Client: The target is the small subunit of assimilatory nitrite reductase (NAD(P)H) from Acidobacteriota: MSWIRITNAADFPLREGRAVTLGGEEIAIFNLGERFLAVSNRCPHRGGPLADGILSGDSVVCPLHAWKVCLTSGEVKRPPEQDACARTFPVKVVDGVVHVQWAAVQAEAA

The starting antibody Fv, numbered sequentially along each chain, is: VH: EVQLVESGGGLVQPGGSLRLSCAASGFTFSTSHMHWVRQAPGKGLEWVAVILVSSGTTAYADSVKGRFTISADTSKNTAYLQMNSLRAEDTAVYYCARPDPSAELALAYWGQGTLVTVSS VL: DIQMTQSPSSLSASVGDRVTITCRASQDIDDVLAWYQQKPGKAPKLLIYSADNLQSGVPSRFSGSGSGTDFTLTISSLQPEDFATYYCQQYFEVPYTFGQGTKVEIK

A model of the two together, with the target as the first chain:
Amino acid sequence: MSWIRITNAADFPLREGRAVTLGGEEIAIFNLGERFLAVSNRCPHRGGPLADGILSGDSVVCPLHAWKVCLTSGEVKRPPEQDACARTFPVKVVDGVVHVQWAAVQAEAA
Amino acid sequence: EVQLVESGGGLVQPGGSLRLSCAASGFTFSTSHMHWVRQAPGKGLEWVAVILVSSGTTAYADSVKGRFTISADTSKNTAYLQMNSLRAEDTAVYYCARPDPSAELALAYWGQGTLVTVSS
Amino acid sequence: DIQMTQSPSSLSASVGDRVTITCRASQDIDDVLAWYQQKPGKAPKLLIYSADNLQSGVPSRFSGSGSGTDFTLTISSLQPEDFATYYCQQYFEVPYTFGQGTKVEIK
Repeated sequence: MSWIRITNAADFPLREGRAVTLGGEEIAIFNLGERFLAVSNRCPHRGGPLADGILSGDSVVCPLHAWKVCLTSGEVKRPPEQDACARTFPVKVVDGVVHVQWAAVQAEAA
Repeated sequence: EVQLVESGGGLVQPGGSLRLSCAASGFTFSTSHMHWVRQAPGKGLEWVAVILVSSGTTAYADSVKGRFTISADTSKNTAYLQMNSLRAEDTAVYYCARPDPSAELALAYWGQGTLVTVSS
Repeated sequence: DIQMTQSPSSLSASVGDRVTITCRASQDIDDVLAWYQQKPGKAPKLLIYSADNLQSGVPSRFSGSGSGTDFTLTISSLQPEDFATYYCQQYFEVPYTFGQGTKVEIK
């Protein structure tokens, strides 16, 4: 796992998401003000683009199907009692630049 | 503050085409969701389409799939509805609408609408 | 697609009456439902989102309830400006769908 430099923190509007692609994987990164959080850009429901979603507290509402996904844990808050989670990624800001901890996922063996 | 202004409505013959515009101001357009909702005279509301402006992702009602195309131009802060192969049942007032984050995905802002009449 | 069915299609009421309008979804939509008010010649106005949350600037006599498939809009004491058509709308999944509307008329 390595820290990947993304871009300046100033390029992320407050309480909005941006999608980035690392190794073919789309990651939604959100500026919450005092911290940044990152999840897979694919909603656990049907893959809706979470970076385009609407923030509600520390969660994002999927723009197509209104599932609410916690950005800290990846847990689906609405609807309740879902087994599926969004993958989360550590984020840090170093010298005003957003970094995401990511590693290429090995192709799944048959 | 937030304003949505539809234009481009008018009289068109069946099988014709028309492009509606929704000029937006008072909010960040490039990361917004823009919807079209229509209402036939004396009838209820029917959702037509959405575009997620940032990604360009779209979705359509079954009644218009293949005939209508929603798009957006961020340099003009304008959403469009290209309507082809128009039918009499497409006659309606067409509203553009958008959510406000405080109300999640519910359509908090609406334009005043533009009338499309499809008639011989 | 999710079908939204409103009841009644119309009603007559007097100022001061308690008015109840129902909306039924053809499948479970959790609480992902909005209510709109529309007056003749005007665009719809959002009243309630997420089934029971009052939109900013909407009078407190409006309230919503329900979850799953059955939802209710209540006006506790009808005012002259409340004579309008009311629509429910699911936004649980695309394509989004509206109920057919309920016209509230003066008695």

Consultant: Every structure and binding effect we discuss is a computational prediction, not a measurement.

Client: Round 1 is light-chain D30V. Is it an upgrade or a downgrade for binding?

Consultant: A predicted upgrade. In CDR-L1, Asp30 rests against target Pro79, while valine reaches both Pro79 and Arg78. A small hydrophobic group may better suit the proline ring and the arginine's carbon stem. This variant becomes the parent sequence.

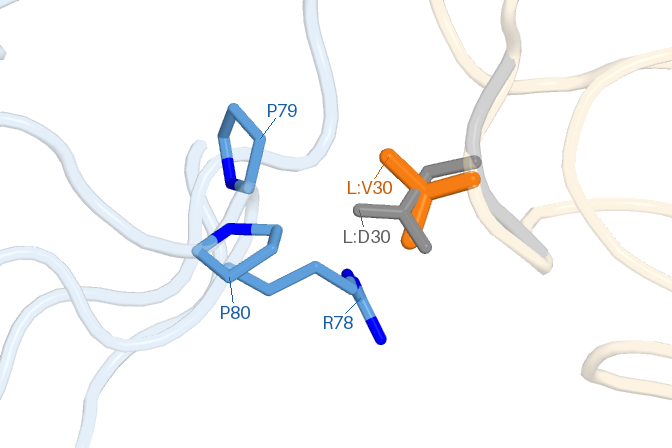
Light-chain D30V, with the old side chain gray, the new one orange, and target Arg78, Pro79 and Pro80 blue. Only one of the repeated predictions is pictured each time, with dashes for its possible hydrogen bonds; the discussion ignores those that don't recur across predictions.

Client: Is heavy-chain P101F with light-chain E93I likely to harm binding?

Consultant: Yes, severe harm is predicted. In CDR-H3, Pro101 grazes target Ile54, whereas phenylalanine lies against target Leu55. In CDR-L3, isoleucine keeps glutamate's contact with target His65. Losing proline's rigidity or glutamate's charge could matter, but the contacts don't explain the drop.

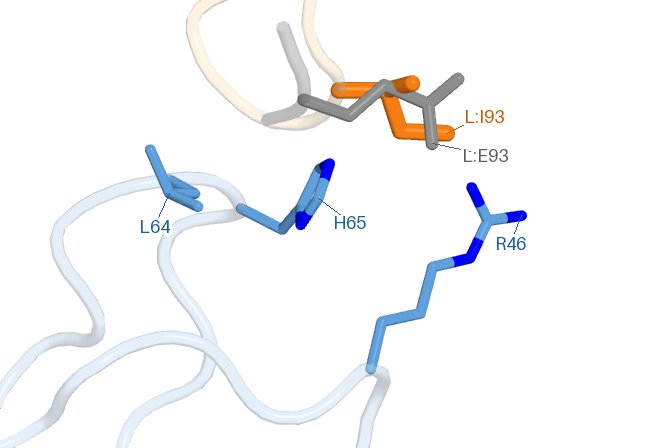
Light-chain E93I beside target Arg46, Leu64 and His65.

Client: Does heavy-chain S55N undermine what the parent sequence does well?

Consultant: Yes, it undermines predicted binding. Both serine and asparagine hydrogen-bond from CDR-H2 to target Asp52. Heavy-chain Ser54 gains a bond to that aspartate, but heavy-chain Leu52 loses contact with target Leu64, so the larger residue may disturb nearby packing.

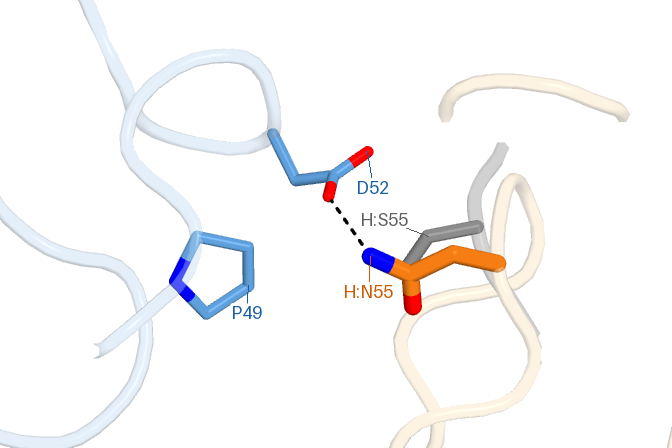
Heavy-chain S55N with target Pro49 and Asp52.

Client: Is binding gained or reduced with heavy-chain L105F plus light-chain E93L?

Consultant: Greatly reduced, in the prediction. Leu105 of CDR-H3 normally nestles among target Ile54, Val61, Pro63 and Ala66, while Glu93 meets target His65. The variant has no reliable placement on the target. The ring may crowd that hydrophobic patch, though either mutation could be responsible.

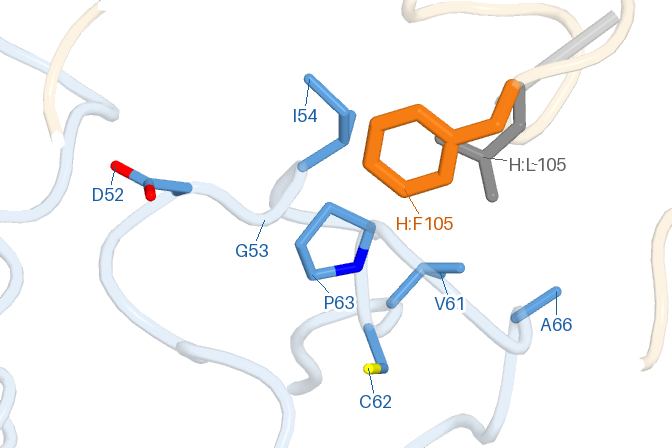
Heavy-chain L105F near target Ile54, Val61, Pro63 and Ala66.

Client: Round 5 is heavy-chain L52I. Upgrade or downgrade?

Consultant: A large predicted downgrade. Both isomers contact target Asp52, Pro63 and Leu64 from CDR-H2. Heavy-chain Ser54 and Thr57 gain contacts, but heavy-chain Thr31 loses its hydrogen bond to target Glu16, and light-chain Val32 leaves target Ala66. Branching closer to the backbone may shift how the antibody sits.

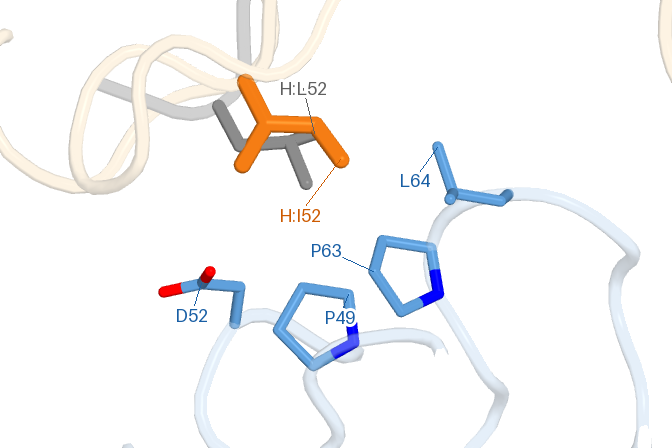
Heavy-chain L52I with target Pro49, Asp52, Pro63 and Leu64.

Client: Is heavy-chain L105R likely to be harmful?

Consultant: Yes, it is expected to be very harmful. Leucine's fit against target Ile54, Val61, Pro63 and Ala66 gives way to an uncertain binding arrangement. Burying a long, charged side chain among nonpolar groups is probably costly.

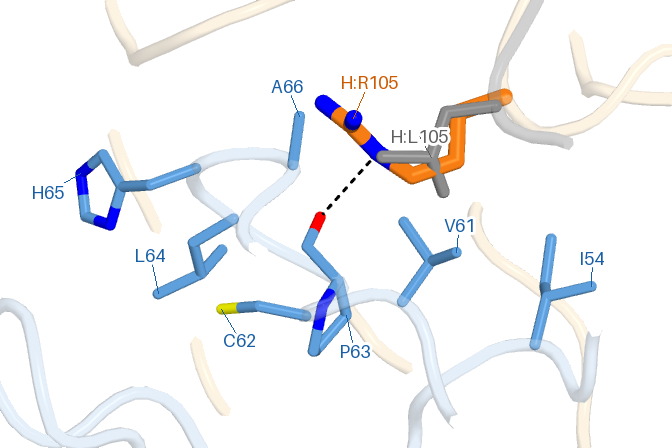
Heavy-chain L105R near target Ile54, Val61, Pro63 and Ala66.

Client: Does heavy-chain T57S undermine the parent sequence?

Consultant: Yes, modelled binding falls. Thr57 in CDR-H2 brushes target Pro49, Asp52 and Leu64, while serine brushes only Pro49. Threonine's extra methyl may help fill the interface edge, although such faint contacts are thin evidence.

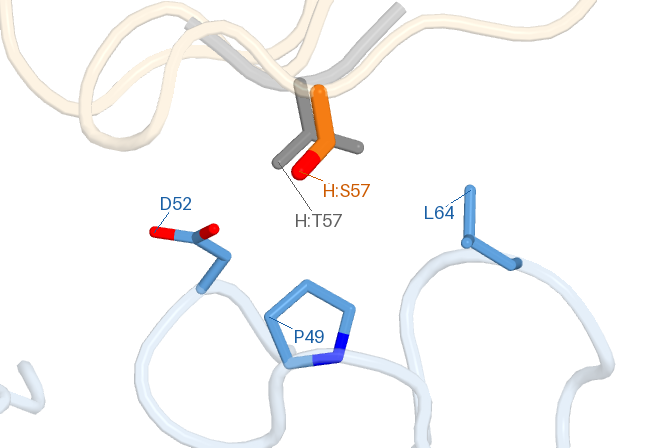
Heavy-chain T57S beside target Pro49, Asp52 and Leu64.

Client: Is binding gained or reduced with heavy-chain E104F and L105R together?

Consultant: Predicted binding is sharply reduced. Glu104 in CDR-H3 normally lies against target Val61 and forms salt bridges with Lys68 and Arg78. Phenylalanine cannot pair with those charges, and the complex has no dependable arrangement. Since L105R is very damaging alone, the share due to E104F is unknown.

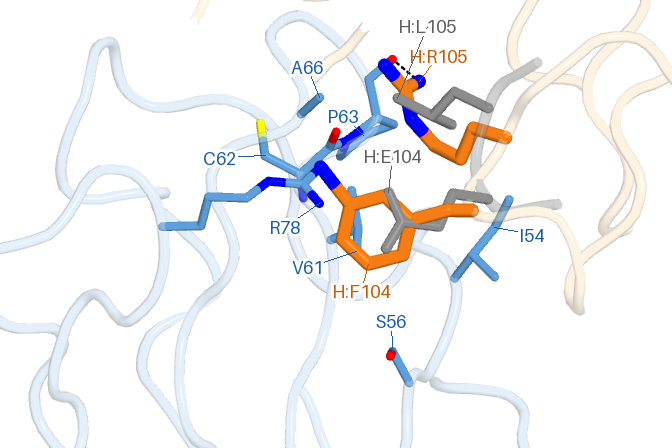
Heavy-chain E104F and L105R near target Ile54, Val61, Pro63 and Arg78.

Client: Is heavy-chain L52F with light-chain F92H an upgrade or a downgrade?

Consultant: A steep computed downgrade. In the parent sequence, Leu52 sits against target Asp52, Pro63 and Leu64, and Phe92 in CDR-L3 skims the target from Leu64 to Trp67. The variant's position is too uncertain to read new contacts, and this round cannot separate the mutations.

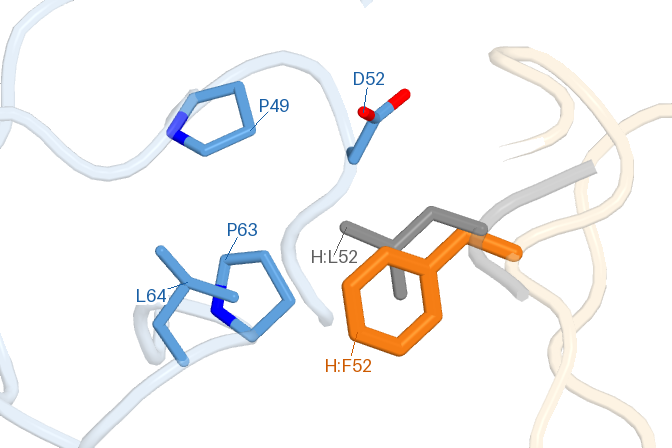
Heavy-chain L52F with target Pro49, Asp52, Pro63 and Leu64.

Client: Round 10 pairs heavy-chain T31S and S32A. Are they likely to harm binding?

Consultant: No, they are predicted to help. In CDR-H1, Ser31 keeps threonine's hydrogen bond to target Glu16 but sheds its packing there. Position 32 has no lasting target contact as either serine or alanine. The contacts don't explain the gain, and neither mutation can take sole credit. Both join the parent sequence.

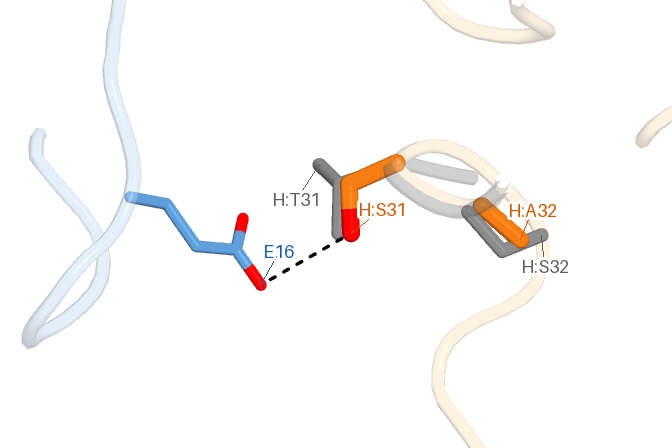
Heavy-chain T31S and S32A with target Glu16.

Client: Do heavy-chain S55P and E104R undermine what that sequence does well?

Consultant: Yes, badly, according to the prediction, which finds no trustworthy binding position. Proline removes the hydroxyl that bonds to target Asp52, while arginine puts a positive charge where glutamate pairs with target Lys68 and Arg78. Either change could be costly.

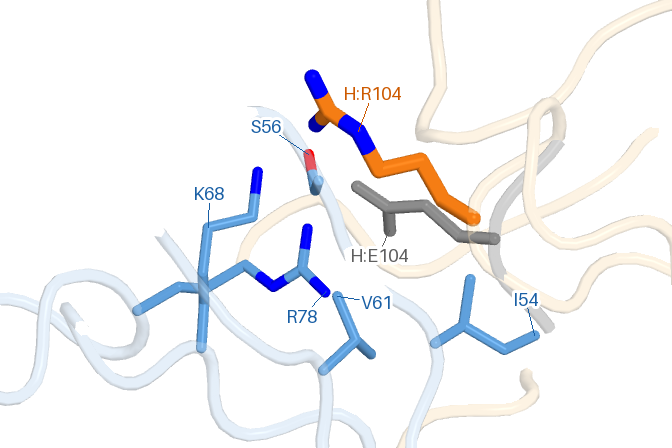
Heavy-chain E104R laid onto the parent sequence's pose, near target Val61, Lys68 and Arg78.

Client: Is binding gained or reduced with heavy-chain L52Y?

Consultant: Much reduced, as modelled. Tyrosine keeps leucine's contacts with target Asp52 and Pro63 and hydrogen-bonds to the Pro63 backbone, but gives up Leu64. Despite some new packing elsewhere, heavy-chain His33 loses target Pro63, and light-chain Val30 and Val32 lose target Arg78. The bulky ring may push these surfaces out of register.

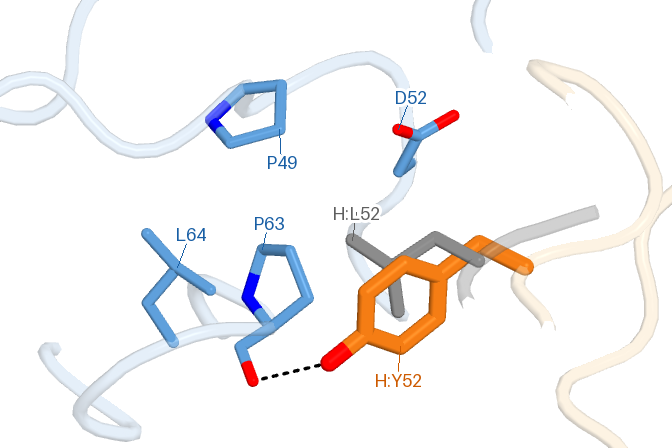
Heavy-chain L52Y beside target Pro49, Asp52, Pro63 and Leu64.

Client: Is heavy-chain S54K an upgrade or a downgrade?

Consultant: A computed upgrade. Ser54 in CDR-H2 only just reaches target Asp52. Lysine forms a salt bridge with target Glu16 and hydrogen-bonds to the backbone of Gly17 and Ala51. Its length and positive tip apparently suit a cluster of oxygens beyond serine's reach. Heavy-chain Ser55 also adds a backbone hydrogen bond to target Asp52, and light-chain Glu93 gains a salt bridge with target Arg46. S54K is carried forward.

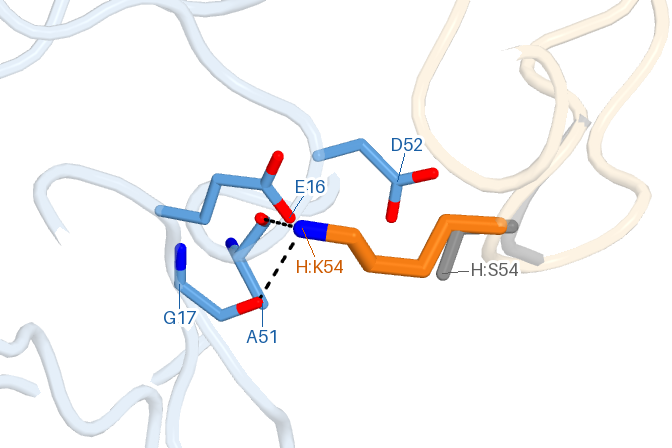
Heavy-chain S54K with target Glu16, Gly17, Ala51 and Asp52.

Client: Is heavy-chain L52F, now on its own, likely to be harmful?

Consultant: Yes, the predicted harm is large. Phenylalanine retains target Asp52, Pro63 and Leu64 but loses Pro49, which leucine contacts in this parent sequence. Heavy-chain Pro101 gains packing against target Ile54, yet the new heavy-chain Lys54 salt bridge and Ser55 backbone bond disappear. The ring seems to disrupt its neighbours.

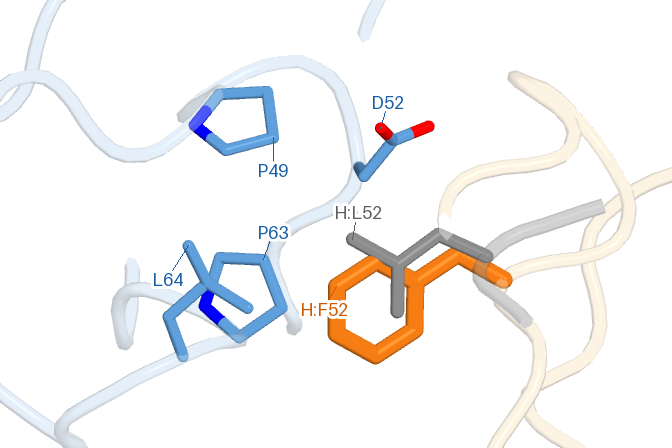
Heavy-chain L52F near target Pro49, Asp52, Pro63 and Leu64.

Client: Does heavy-chain L105T undermine the parent sequence?

Consultant: Yes, it weakens expected binding. Leucine fits closely against target Ile54, Val61, Pro63 and Ala66, whereas threonine merely grazes them and Cys62. It is probably too short and polar to cover the patch.

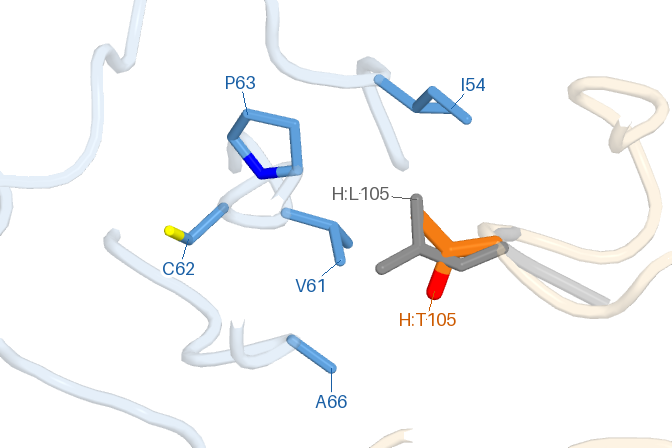
Heavy-chain L105T with target Ile54, Val61, Cys62, Pro63 and Ala66.

Client: Is binding gained or reduced with light-chain V30Y and F92Y?

Consultant: Reduced, by prediction. Tyr30 keeps target Pro79 but loses valine's contact with Arg78. Tyr92 turns a faint touch on target Trp67 into packing and a hydrogen bond. Meanwhile, target Leu64 gains a backbone bond with light-chain Val94 but loses its bond and packing with light-chain Tyr96. The losses may outweigh the gains, though neither mutation is isolated.

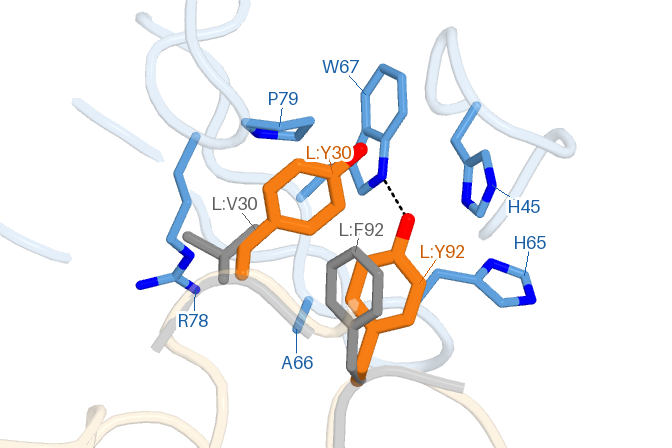
Light-chain V30Y and F92Y near target His65, Trp67, Arg78 and Pro79.

Client: Round 17 is light-chain Y91F. Upgrade or downgrade?

Consultant: Neither; it is a predicted sideways move, so the parent sequence stays. Both rings skim target Leu64, His65 and Ala66 from CDR-L3, suggesting the hydroxyl adds little. The salt bridge between light-chain Glu93 and target Arg46 disappears without evident cost.

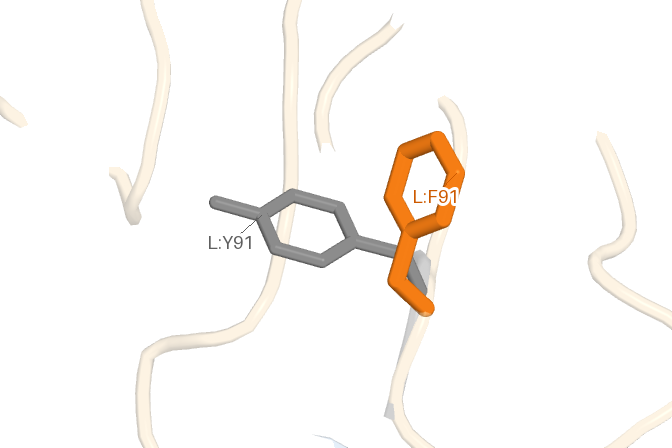
Light-chain Y91F, with no target residue close enough to draw.

Client: Is heavy-chain K54G with light-chain F92Y likely to harm binding?

Consultant: Yes, harm is predicted. Glycine gives up lysine's links to target Glu16, Gly17 and Ala51 and scarcely meets Asp52. Tyr92, like phenylalanine, makes only glancing contacts here. Target Leu64 again trades light-chain Tyr96 for Val94, and the light-chain Glu93 salt bridge goes. Losing lysine plausibly matters, but F92Y may contribute.

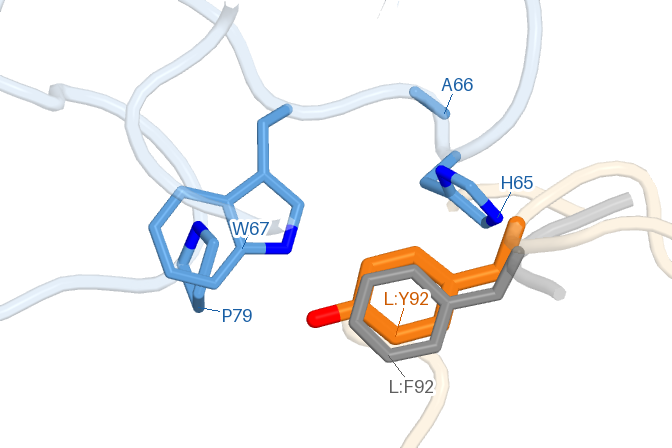
Light-chain F92Y beside target His65, Ala66, Trp67 and Pro79.

Client: Which design is best overall?

Consultant: The one with light-chain D30V and heavy-chain T31S, S32A and S54K. Its predicted binding is far better than the starting design's, and its interface is modelled with confidence: VH: EVQLVESGGGLVQPGGSLRLSCAASGFTFSSAHMHWVRQAPGKGLEWVAVILVKSGTTAYADSVKGRFTISADTSKNTAYLQMNSLRAEDTAVYYCARPDPSAELALAYWGQGTLVTVSS VL: DIQMTQSPSSLSASVGDRVTITCRASQDIVDVLAWYQQKPGKAPKLLIYSADNLQSGVPSRFSGSGSGTDFTLTISSLQPEDFATYYCQQYFEVPYTFGQGTKVEIK

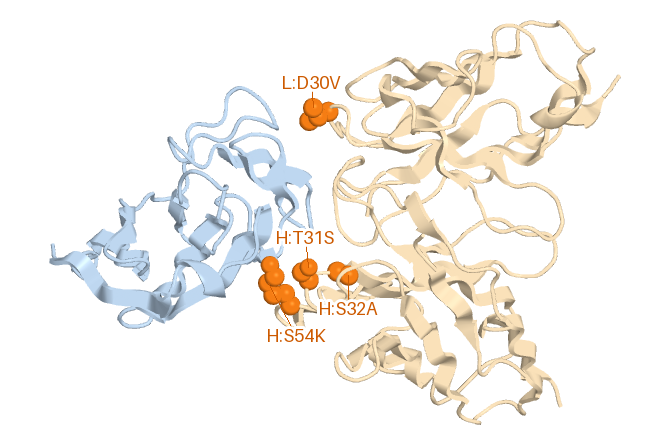
The whole final complex, with the target pale blue, the binder pale orange and the mutated side chains as orange spheres.

Client: What does this target want from a binder?

Consultant: The predictions favor a closely fitted hydrophobic centre, with heavy-chain Leu105 on target Ile54, Val61, Pro63 and Ala66, and heavy-chain Leu52 on target Pro49, Asp52, Pro63 and Leu64. Heavy-chain His33 and light-chain Tyr96 add packing and bonds to the target backbone, though neither is varied here.

Around that centre, they favor complementary polar groups on the heavy chain: Lys54 for target Glu16, Glu104 for target Lys68 and Arg78, and small hydroxyl side chains at 31 and 55 for target Glu16 and Asp52. On the light chain, a compact valine at 30 suits target Arg78 and Pro79.

They disfavor aromatic rings or isoleucine at heavy-chain 52, and arginine or threonine at heavy-chain 105. An added hydrogen bond is no assurance of better predicted binding when existing contacts are lost along with it.